Single and paired edits to an antibody Fv against an IS30-like HTH protein from Leuconostoc

An asparagine in an exposed loop, just past the end of a helix, is the most distinctive residue of this site: the light chain of the antibody Fv studied here gathers around it. The target is the transposase IS30-like HTH domain-containing protein from Leuconostoc, or possibly one domain of it. Helix-turn-helix domains commonly bind DNA. Structures and binding outcomes alike are computed here; none is measured.

Target sequence: MTSLSSQERTVIQTLLELNYSVRAIARFINRSPATVSVEIHQVTPYKADIAHALALKKRHLRGRHHTH
Starting design, heavy chain (HC) and light chain (LC): VH: QVQLLESGGKLVKPGGSLRLSCAASGFSINDNPIIWIRQAPGKGLEWISYIRIYTGVIIYADSLMGRFTISRDNAKNSLYLQMNSLRTEDTAVYYCARGKQLYDRYGYYFYILDHWGQGTLVTVSS VL: DIVMTQSPLSLPVTPGEPASISCRSSQSVVNRNGNTLLEWYLQKPGQSPQLLIYLVSNRASGVPDRFSGSGSGTDFTLKISRVEAEDAGVYYCMQNSQIPSTFGGGTKVEIK

Predicted complex (target, then binder):
Amino acid sequence: MTSLSSQERTVIQTLLELNYSVRAIARFINRSPATVSVEIHQVTPYKADIAHALALKKRHLRGRHHTH
Amino acid sequence: QVQLLESGGKLVKPGGSLRLSCAASGFSINDNPIIWIRQAPGKGLEWISYIRIYTGVIIYADSLMGRFTISRDNAKNSLYLQMNSLRTEDTAVYYCARGKQLYDRYGYYFYILDHWGQGTLVTVSS
Amino acid sequence: DIVMTQSPLSLPVTPGEPASISCRSSQSVVNRNGNTLLEWYLQKPGQSPQLLIYLVSNRASGVPDRFSGSGSGTDFTLKISRVEAEDAGVYYCMQNSQIPSTFGGGTKVEIK
């Protein structure tokens, strides 16, 4: 399962603005409904730039704790 | 001033093709969604497409059956509606409208069609 | 698709008298965020449509206060407290709660 891109997050936000269901958004971006559901609840109201910044911060912290 | 100007409407035969233009001024087409709406003569209004350039989201009414496509020219601040396999029921005035984005009291987005062009008439007839 | 049904289809009105236009949706027009995305547009003769009301009851910029919107659920009303000659045209309700956005069939207001 690959991480959502910044572009995918902006598409999610746009489709939420259009009142698309989680399943419809998932079909549109070719991701699982579970992936979309988790994504849209991490910040309320959903803002793609905030959600992406949070994802980058989480990835950065995980990278600091991993040995290569 | 925010303005939208449709052009390119003319008489075409069934099965033909036509490209309409929507030229925007007073705002960038990258900043707002643009909605295409048509009105058959003496009839009501029909939503036909939504485009959000910034995100690349383009949505067409199912009734178009894949016959129309939207493209853009950022240098001209313009959108184009390419209409193919035209049918007599496509006869209408075609409008483009700006979707102004607004926020509710909880910070959720929605949009309204705050500016419409004057329309361009497409006639599909033998 | 959400079907929007307007009544009456034609509404002759004497200047200075009130007018009332009904719009009924086939299903809820409330989006996931609790916004009732019900709008009213006026198309004056020979012109493109113009926004009058959004979110059921909010007047758009420059719209006179003689226009008011109300309603809930699936039943909505546009009222004009005192009709003026410039109010003649076709009034459309529209839902923007789900794709495709859909318009009512229109109500033609004529000044007698």
């Amino acid at each position: 399962m690959t991480s959502l891109s910044s572009q995918e997050r902006t598409v999610i936000q746009t489709l939420l603005e259009l009142n698309y269901s989680v399943r419809a958004i998932a079909r549109f971006i070719n991701r699982s409904p579970a992936t979309v559901s988790v994504e849209i609840h991490q910040v309320t109201p959903y803002k793609a730039d905030i959600a992406h910044a949070l994802a980058l911060k989480k990835r950065h912290l995980r990278g600091r704790h991993h040995t290569h | 001033q925010v303005q939208l100007l449709e052009s390119g409407g003319k008489l075409v035969k069934p099965g033909g093709s036509l490209r309409l233009s929507c030229a925007a001024s007073g705002f960038s087409i990258n900043d707002n969604p643009i909605i295409w709406i048509r009105q058959a003569p003496g009839k009501g209004l029909e939503w036909i497409s939504y485009i959000r350039i910034y995100t690349g989201v383009i949505i067409y009414a199912d009734s178009l059956m894949g016959r129309f496509t939207i493209s853009r020219d950022n240098a001209k601040n313009s959108l184009y509606l390419q209409m193919n396999s035209l049918r007599t029921e496509d006869t209408a005035v075609y409008y483009c409208a700006r979707g102004k984005q607004l926020y509710d009291r909880y910070g959720y987005y929605f949009y309204i069609l705050d500016h419409w062009g004057q329309g361009t008439l497409v006639t599909v007839s033998s | 698709d959400i079907v929007m049904t307007q009544s009456p289809l034609s509404l002759p009105v004497t200047p200075g008298e009130p007018a009332s236009i009904s719009c009924r949706s086939s299903q809820s027009v409330v989006n996931r965020n609790g916004n009732t995305l019900l709008e009213w547009y006026l198309q004056k003769p020979g012109q493109s449509p113009q926004l009058l009301i959004y979110l059921v009851s909010n007047r758009a910029s420059g719209v006179p206060d003689r226009f008011s919107g109300s309603g809930s659920g699936t039943d909505f009303t546009l009222k004009i407290s005192r009709v003026e000659a410039e109010d003649a045209g076709v009034y459309y309700c529209m839902q923007n709660s789900q794709i495709p956005s859909t318009f009512g069939g229109g109500t033609k207001v004529e000044i007698k």

Numbering runs sequentially along each chain. The asparagine is target N19. In the starting model LC N31 packs against it, the backbone of LC S97 hydrogen-bonds to it, and LC R32 does both while also reaching target L16 and the backbone of target Y20. The heavy chain covers the neighboring helix: HC Y50, R52, T55 and V57 lie along target T10, V11, T14 and L18, and HC Y109 rests on target E17. HC Y108 meets target T44 and P45 in a separate loop. Each variant below is compared with the parent, meaning the best design so far.

1. The first variant carries LC R32N, in CDR-L1. In the parent, R32 packs on target L16, hydrogen-bonds to N19 through both backbone and side chain, and hydrogen-bonds to the backbone of Y20. Incorporating R32N is predicted to reduce affinity, so the parent stays. N32 keeps its hydrogen bonds to N19 but loses L16 and Y20. The likely reason is size: asparagine is shorter than arginine and also lacks its charge.

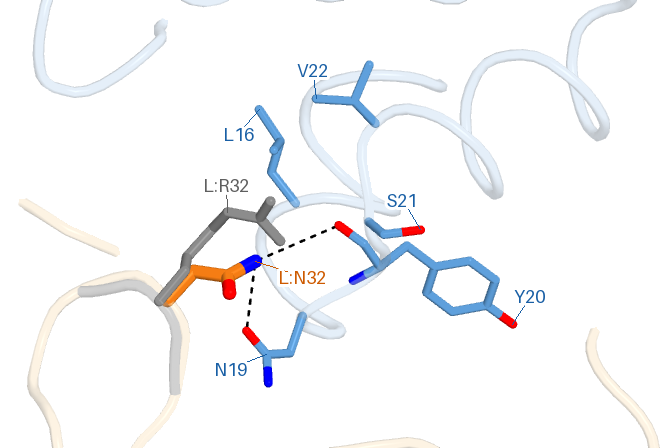
LC R32N near target L16, N19 and Y20, with the old side chain gray, the new one orange and the target residues blue. Dashes in these pictures mark polar contacts in a single prediction; the description keeps to bonds found in a majority of the models.

2. LC I99L changes a CDR-L3 residue that packs on target L18 and Y20. Carrying I99L, the binder is probably a stronger binder than the parent, and it becomes the new parent. L99 packs on L18 alone, while HC R52 gains a salt bridge with target E17 elsewhere. Leucine and isoleucine match in size and polarity, so only their shape differs, and the contacts do not clearly explain the gain.

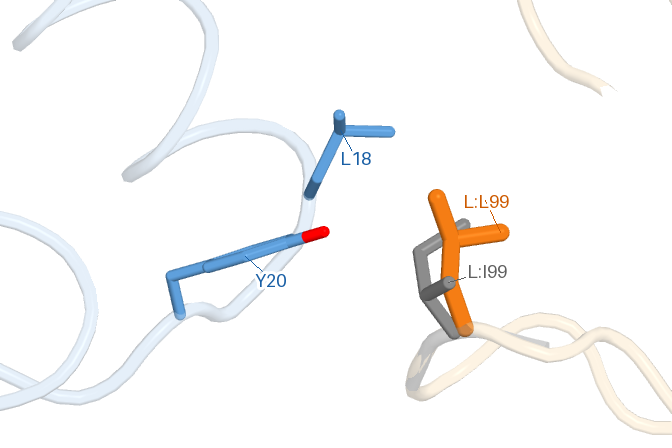
LC I99L beside target L18 and Y20.

3. This variant pairs LC R32N with LC S97V. R32 holds L16, N19 and Y20 as before; S97, in CDR-L3, offers N19 a backbone hydrogen bond. With both edits, this binder is predicted to grip the target worse, and the parent is kept. V97 preserves the backbone bond, whereas N32 again gives up L16 and Y20. The HC R52 salt bridge and the packing of LC N31 on N19 also disappear. The shorter side chain at position 32 is a plausible cause, though the pair alone cannot prove it.

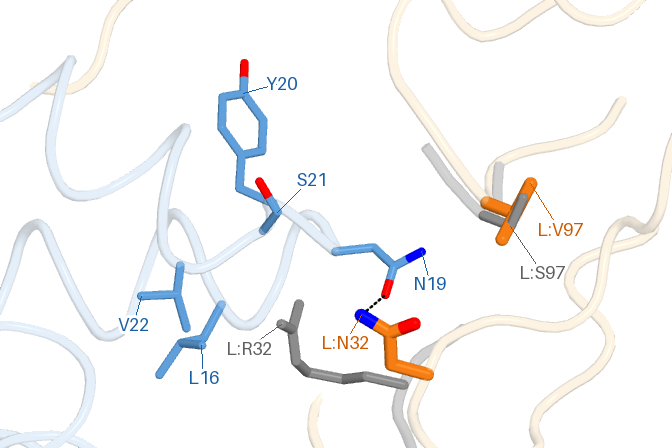
LC R32N and S97V around target N19, with L16 and Y20 nearby.

4. Two CDR-H3 edits come together, HC Y106M and HC Y109N. Y106 only grazes target P45, while Y109 packs on E17. What Y106M and Y109N produce, where the target is concerned, is weaker predicted binding, and the parent is unchanged. Both new residues keep their old neighbors, and the backbone of HC G107 gains a hydrogen bond to target K47, but the HC R52 salt bridge with E17 is lost. These changes do not settle the cause, and neither edit can be singled out.

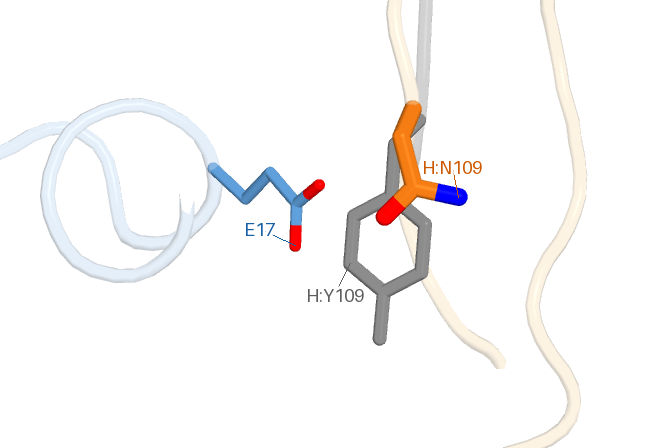
HC Y109N at target E17.

5. HC G107F and HC Y109R also sit in CDR-H3. G107 lies at the fringe of target P45 and K47; Y109 packs on E17. Once G107F and Y109R are introduced, the binder becomes neither a tighter nor a weaker binder by prediction, and the parent stays. R109 packs on E17 and forms a salt bridge with it, as expected of opposite charges, while the one from HC R52 is lost. F107 makes only slight contact with P45. One salt bridge replacing another may explain the even result.

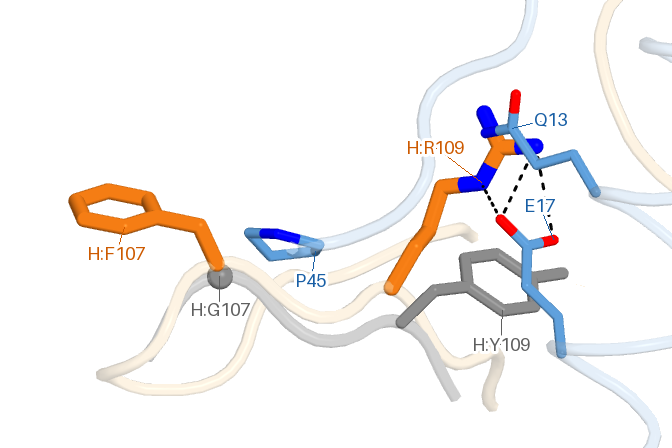
HC Y109R and G107F near target Q13, E17 and P45.

6. LC S97V is now tried alone. S97 touches the target through a backbone hydrogen bond to N19. Incorporating S97V is predicted not to alter affinity, and the parent is retained. V97 makes the same backbone bond. Since that contact does not depend on the side chain, the swap from small and polar to hydrophobic probably matters little.

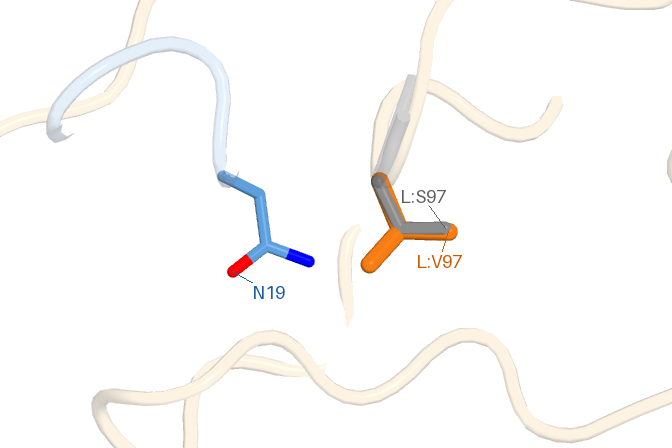
LC S97V at target N19.

7. LC R32M is joined by LC Q98M. R32 has its contacts with L16, N19 and Y20; Q98, in CDR-L3, lies at the edge of target L18. Carrying R32M and Q98M, the binder is probably a weaker binder than the parent, which therefore remains. M32 keeps the backbone hydrogen bond and the packing on N19 but loses everything else R32 offered, and M98 still only skims L18. The HC R52 salt bridge goes too. Methionine is long but uncharged and cannot replace arginine's hydrogen bonds, which is a likely factor, though the edits are not separated.

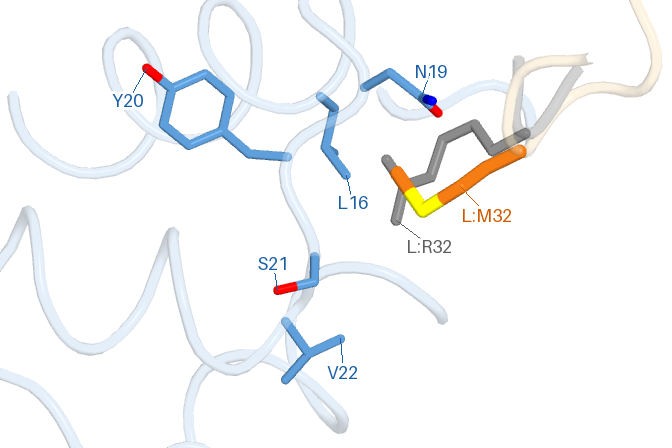
LC R32M near target L16, N19 and Y20.

8. HC Y111R, in CDR-H3, is combined with LC R32Q. Y111 makes slight contact with target L18, and R32 anchors to L16, N19 and Y20. With Y111R and R32Q, this binder is predicted to grip the target much worse, and the parent stands. The model does not place this variant reliably, so its new contacts cannot be read. One edit puts a charge near a greasy leucine and the other removes a charge beside N19; either or both could be responsible.

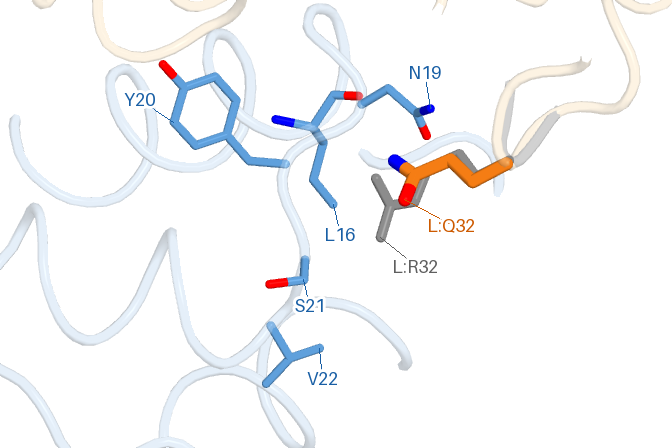
LC R32Q, laid onto the earlier design's pose, near target L16, N19 and Y20.

9. HC V57I, in CDR-H2, comes with HC R105E, in CDR-H3. V57 packs on target V11 and T14; R105 has no steady contact with the target. What V57I and R105E produce, where the target is concerned, is far weaker predicted binding, and the parent holds. I57 actually packs on more residues, adding L15 and F28, and HC Y54 gains T10. Against that, HC T55 loses its hydrogen bond to T14 and LC R32 its packing on L16. The larger side chain may disturb its neighbors, but the reversed charge at 105 is an equally open explanation.

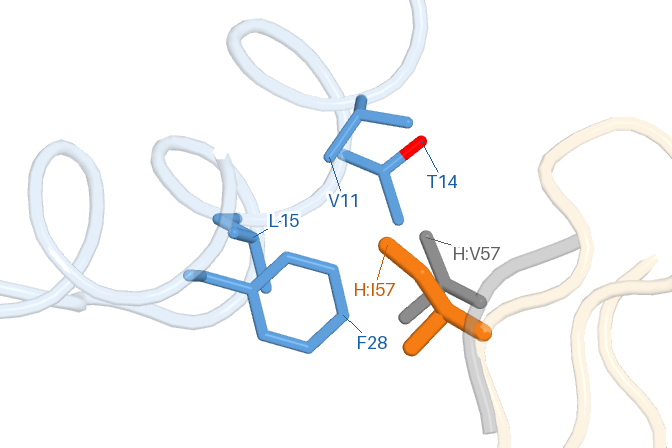
HC V57I among target V11, T14, L15 and F28.

10. HC V57W is paired with HC Y109S. V57 packs on V11 and T14, and Y109 on E17. Once V57W and Y109S are introduced, the binder becomes a much weaker binder by prediction, leaving the parent in place. No dependable placement emerges, so no new contacts can be described. Tryptophan is far bulkier than valine and may not fit here, but this pair does not isolate it.

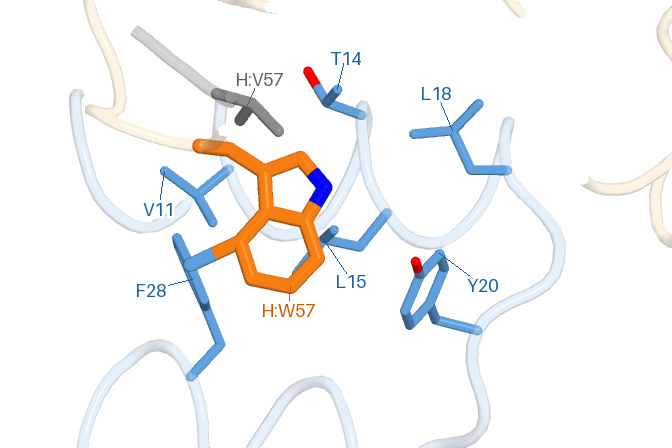
HC V57W near target V11, T14, L15 and F28.

11. HC T55V, in CDR-H2, joins LC N33Y, in CDR-L1. T55 packs on T10 and T14, hydrogen-bonds to T14, and has a backbone hydrogen bond to Q7; N33 has no steady target contact. Incorporating T55V and N33Y is predicted to boost affinity, and this variant becomes the new parent. V55 keeps the backbone bond and T10, and exchanges T14 for V11. Y33 lightly touches L16 and E17, while the HC R52 salt bridge is lost. A hydrophobic valine beside V11 may help, but the credit cannot be divided between the edits.

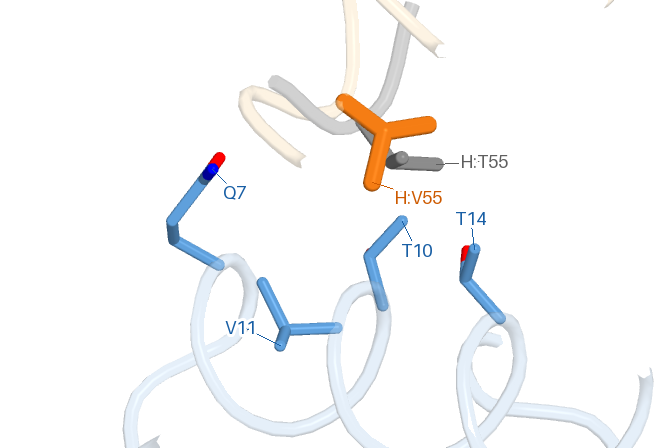
HC T55V along target Q7, T10, V11 and T14.

12. On the new parent, HC Y106N is combined with LC R32N. Y106 has no steady contact; R32 packs on L16 and N19, with a backbone hydrogen bond to N19 and a side-chain one to the backbone of Y20. Carrying Y106N and R32N, the binder is probably a weaker binder than the parent, which is kept. N106 grazes P45, and HC V57 adds packing on F28. N32 gains a side-chain hydrogen bond to N19 but loses L16 and Y20, so its shorter reach is again the likelier cause.

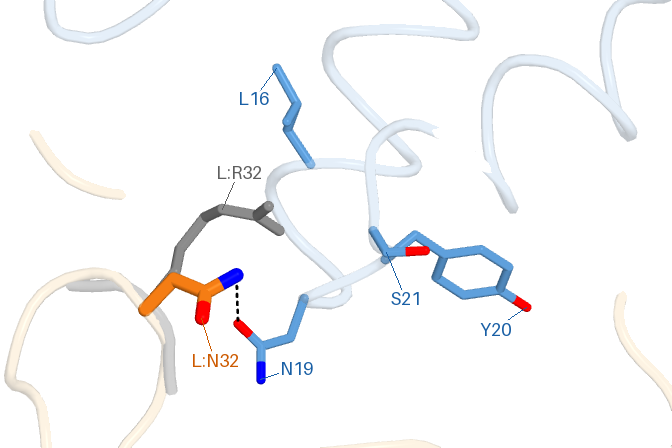
LC R32N near target L16, N19 and Y20.

13. Neighboring CDR-L1 edits, LC R32V and LC Y33F, are made together. R32 has the contacts just described, and Y33 lies lightly against L16 and E17. With R32V and Y33F, this binder is predicted to grip the target worse, so the parent persists. F33 now packs more firmly on L16 and E17, yet V32 keeps only N19. Valine is short and has no polar group to hydrogen-bond with Y20, which may outweigh the gain next door.

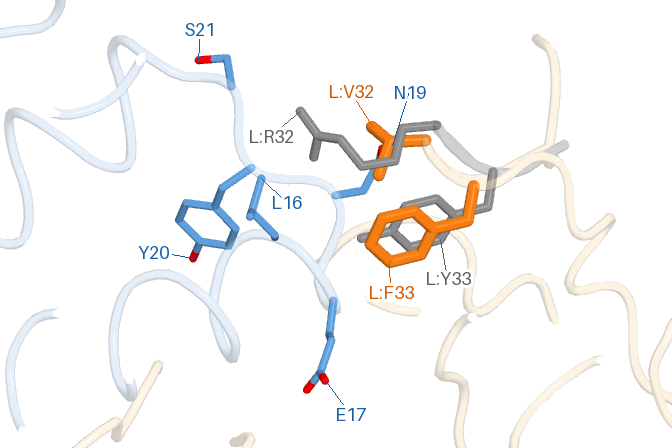
LC R32V and Y33F near target L16, E17, N19 and Y20.

14. HC Y109F is paired with LC Y33M. Y109 packs on E17; Y33 lightly touches L16 and E17. What Y109F and Y33M produce, where the target is concerned, is weaker predicted binding, and the parent is not replaced. F109 packs on Q13 as well as E17, HC V57 reaches F28, and the backbone of HC G107 hydrogen-bonds to K47. M33 retains only a light touch on L16. With more contacts gained than lost, the contacts do not explain this result.

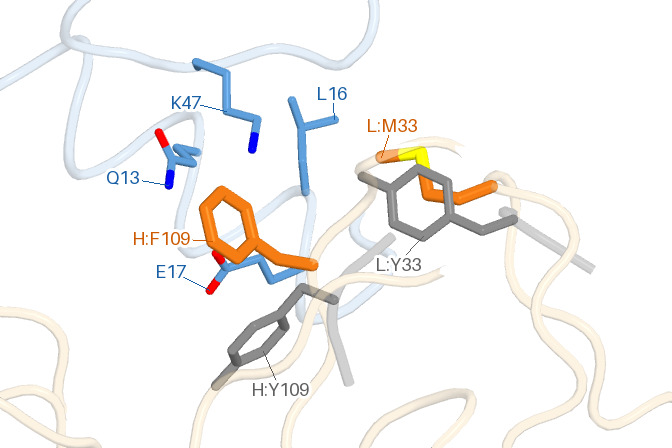
HC Y109F and LC Y33M near target Q13, L16, E17 and K47.

15. HC Y108W, in CDR-H3, accompanies LC N31G, in CDR-L1. Y108 packs on P45, and N31 packs on N19. Once Y108W and N31G are introduced, the binder becomes a weaker binder by prediction, and the parent remains. W108 covers both T44 and P45, HC R52 packs on T14, and HC V57 reaches F28. G31 hardly meets N19. Glycine has no side chain to pack there, a possible reason, although the tryptophan is not cleared.

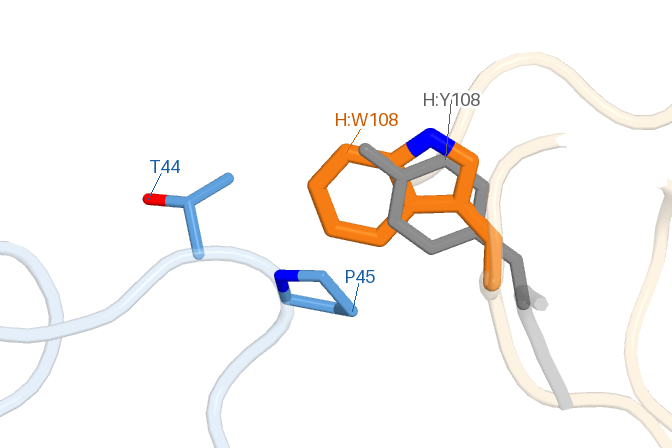
HC Y108W at target T44 and P45.

16. HC Y103Q and HC Y109S both fall in CDR-H3. Y103 touches K47 lightly, and Y109 packs on E17. Incorporating Y103Q and Y109S is predicted not to alter affinity, so the parent carries on. Q103 and S109 keep those same neighbors, HC Q101 gains a hydrogen bond to E17, and the backbone of HC G107 gains one to K47. The new polar contacts may compensate for the smaller side chains.

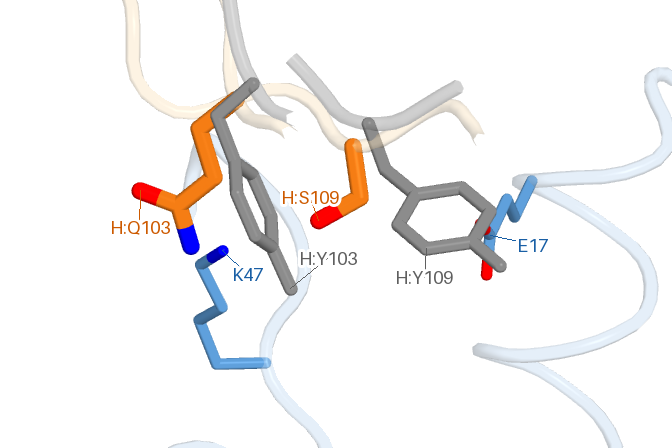
HC Y109S and Y103Q near target E17 and K47.

17. HC V57W is tested by itself. V57 packs on V11 and T14. Carrying V57W, the binder is probably a far weaker binder than the parent, which is retained. Once more the model gives no trustworthy placement and no contacts to read. With no second edit involved, the loss belongs to tryptophan, whose bulk probably does not suit this place on the helix.

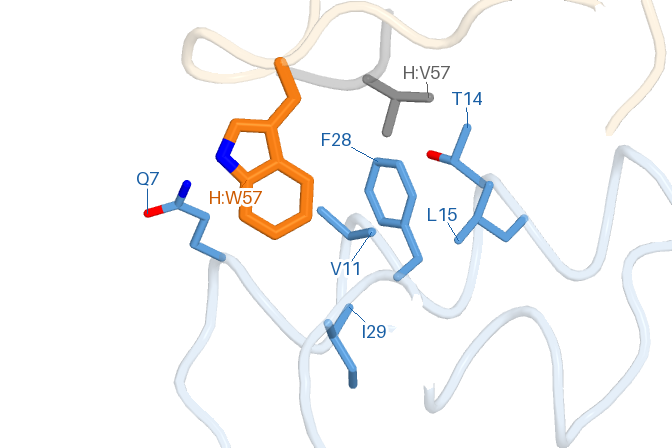
HC V57W near target V11, T14, L15 and F28.

The overall best is the variant of paragraph 11, which carries LC I99L, HC T55V and LC N33Y. It is predicted to bind far better than the starting design, and its modelled interface is confident.

Final design, HC and LC: VH: QVQLLESGGKLVKPGGSLRLSCAASGFSINDNPIIWIRQAPGKGLEWISYIRIYVGVIIYADSLMGRFTISRDNAKNSLYLQMNSLRTEDTAVYYCARGKQLYDRYGYYFYILDHWGQGTLVTVSS VL: DIVMTQSPLSLPVTPGEPASISCRSSQSVVNRYGNTLLEWYLQKPGQSPQLLIYLVSNRASGVPDRFSGSGSGTDFTLKISRVEAEDAGVYYCMQNSQLPSTFGGGTKVEIK

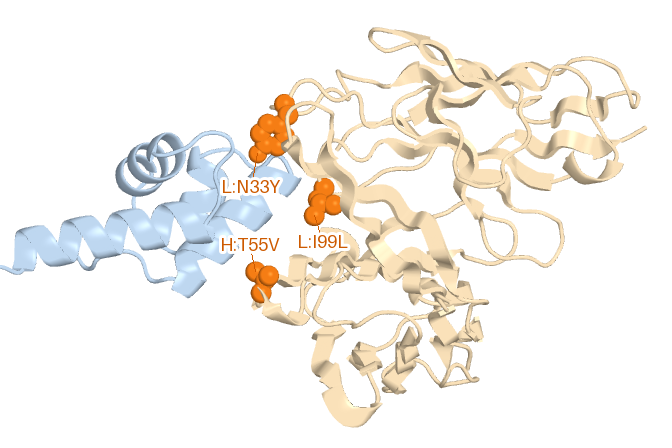
The whole final complex, with the target pale blue, the binder pale orange, and the side chains that differ from the start as orange spheres.

What this target wants, as far as the predictions go, is a light chain that holds the N19 loop and a heavy chain that lies closely on the helix. LC position 32 favors arginine, long, charged and able to hydrogen-bond. Asparagine is worse there alone, and glutamine, methionine and valine all appear in weaker pairs. LC 99 favors leucine over isoleucine against L18. LC 97 accepts serine or valine, because its backbone makes the contact.

On the helix, HC 57 favors compact, hydrophobic valine. Tryptophan is strongly disfavored even alone; isoleucine is doubtful, since it was tried only alongside R105E. Valine at HC 55 and tyrosine at LC 33 are favored as a pair, with their shares unknown. HC 109 beside E17 looks tolerant: arginine and serine each occur in a pair that changes nothing, while asparagine and phenylalanine occur in weaker ones. Keeping HC Y108 and LC N31 is the cautious choice, as is avoiding arginine at HC 111.

Extra contacts are a poor guide by themselves. V57I gains neighbors in a much weaker variant, and the best design does without the salt bridge between HC R52 and E17. The predictions favor keeping the arginine at N19 and a close, modest fit on the helix over adding bulk.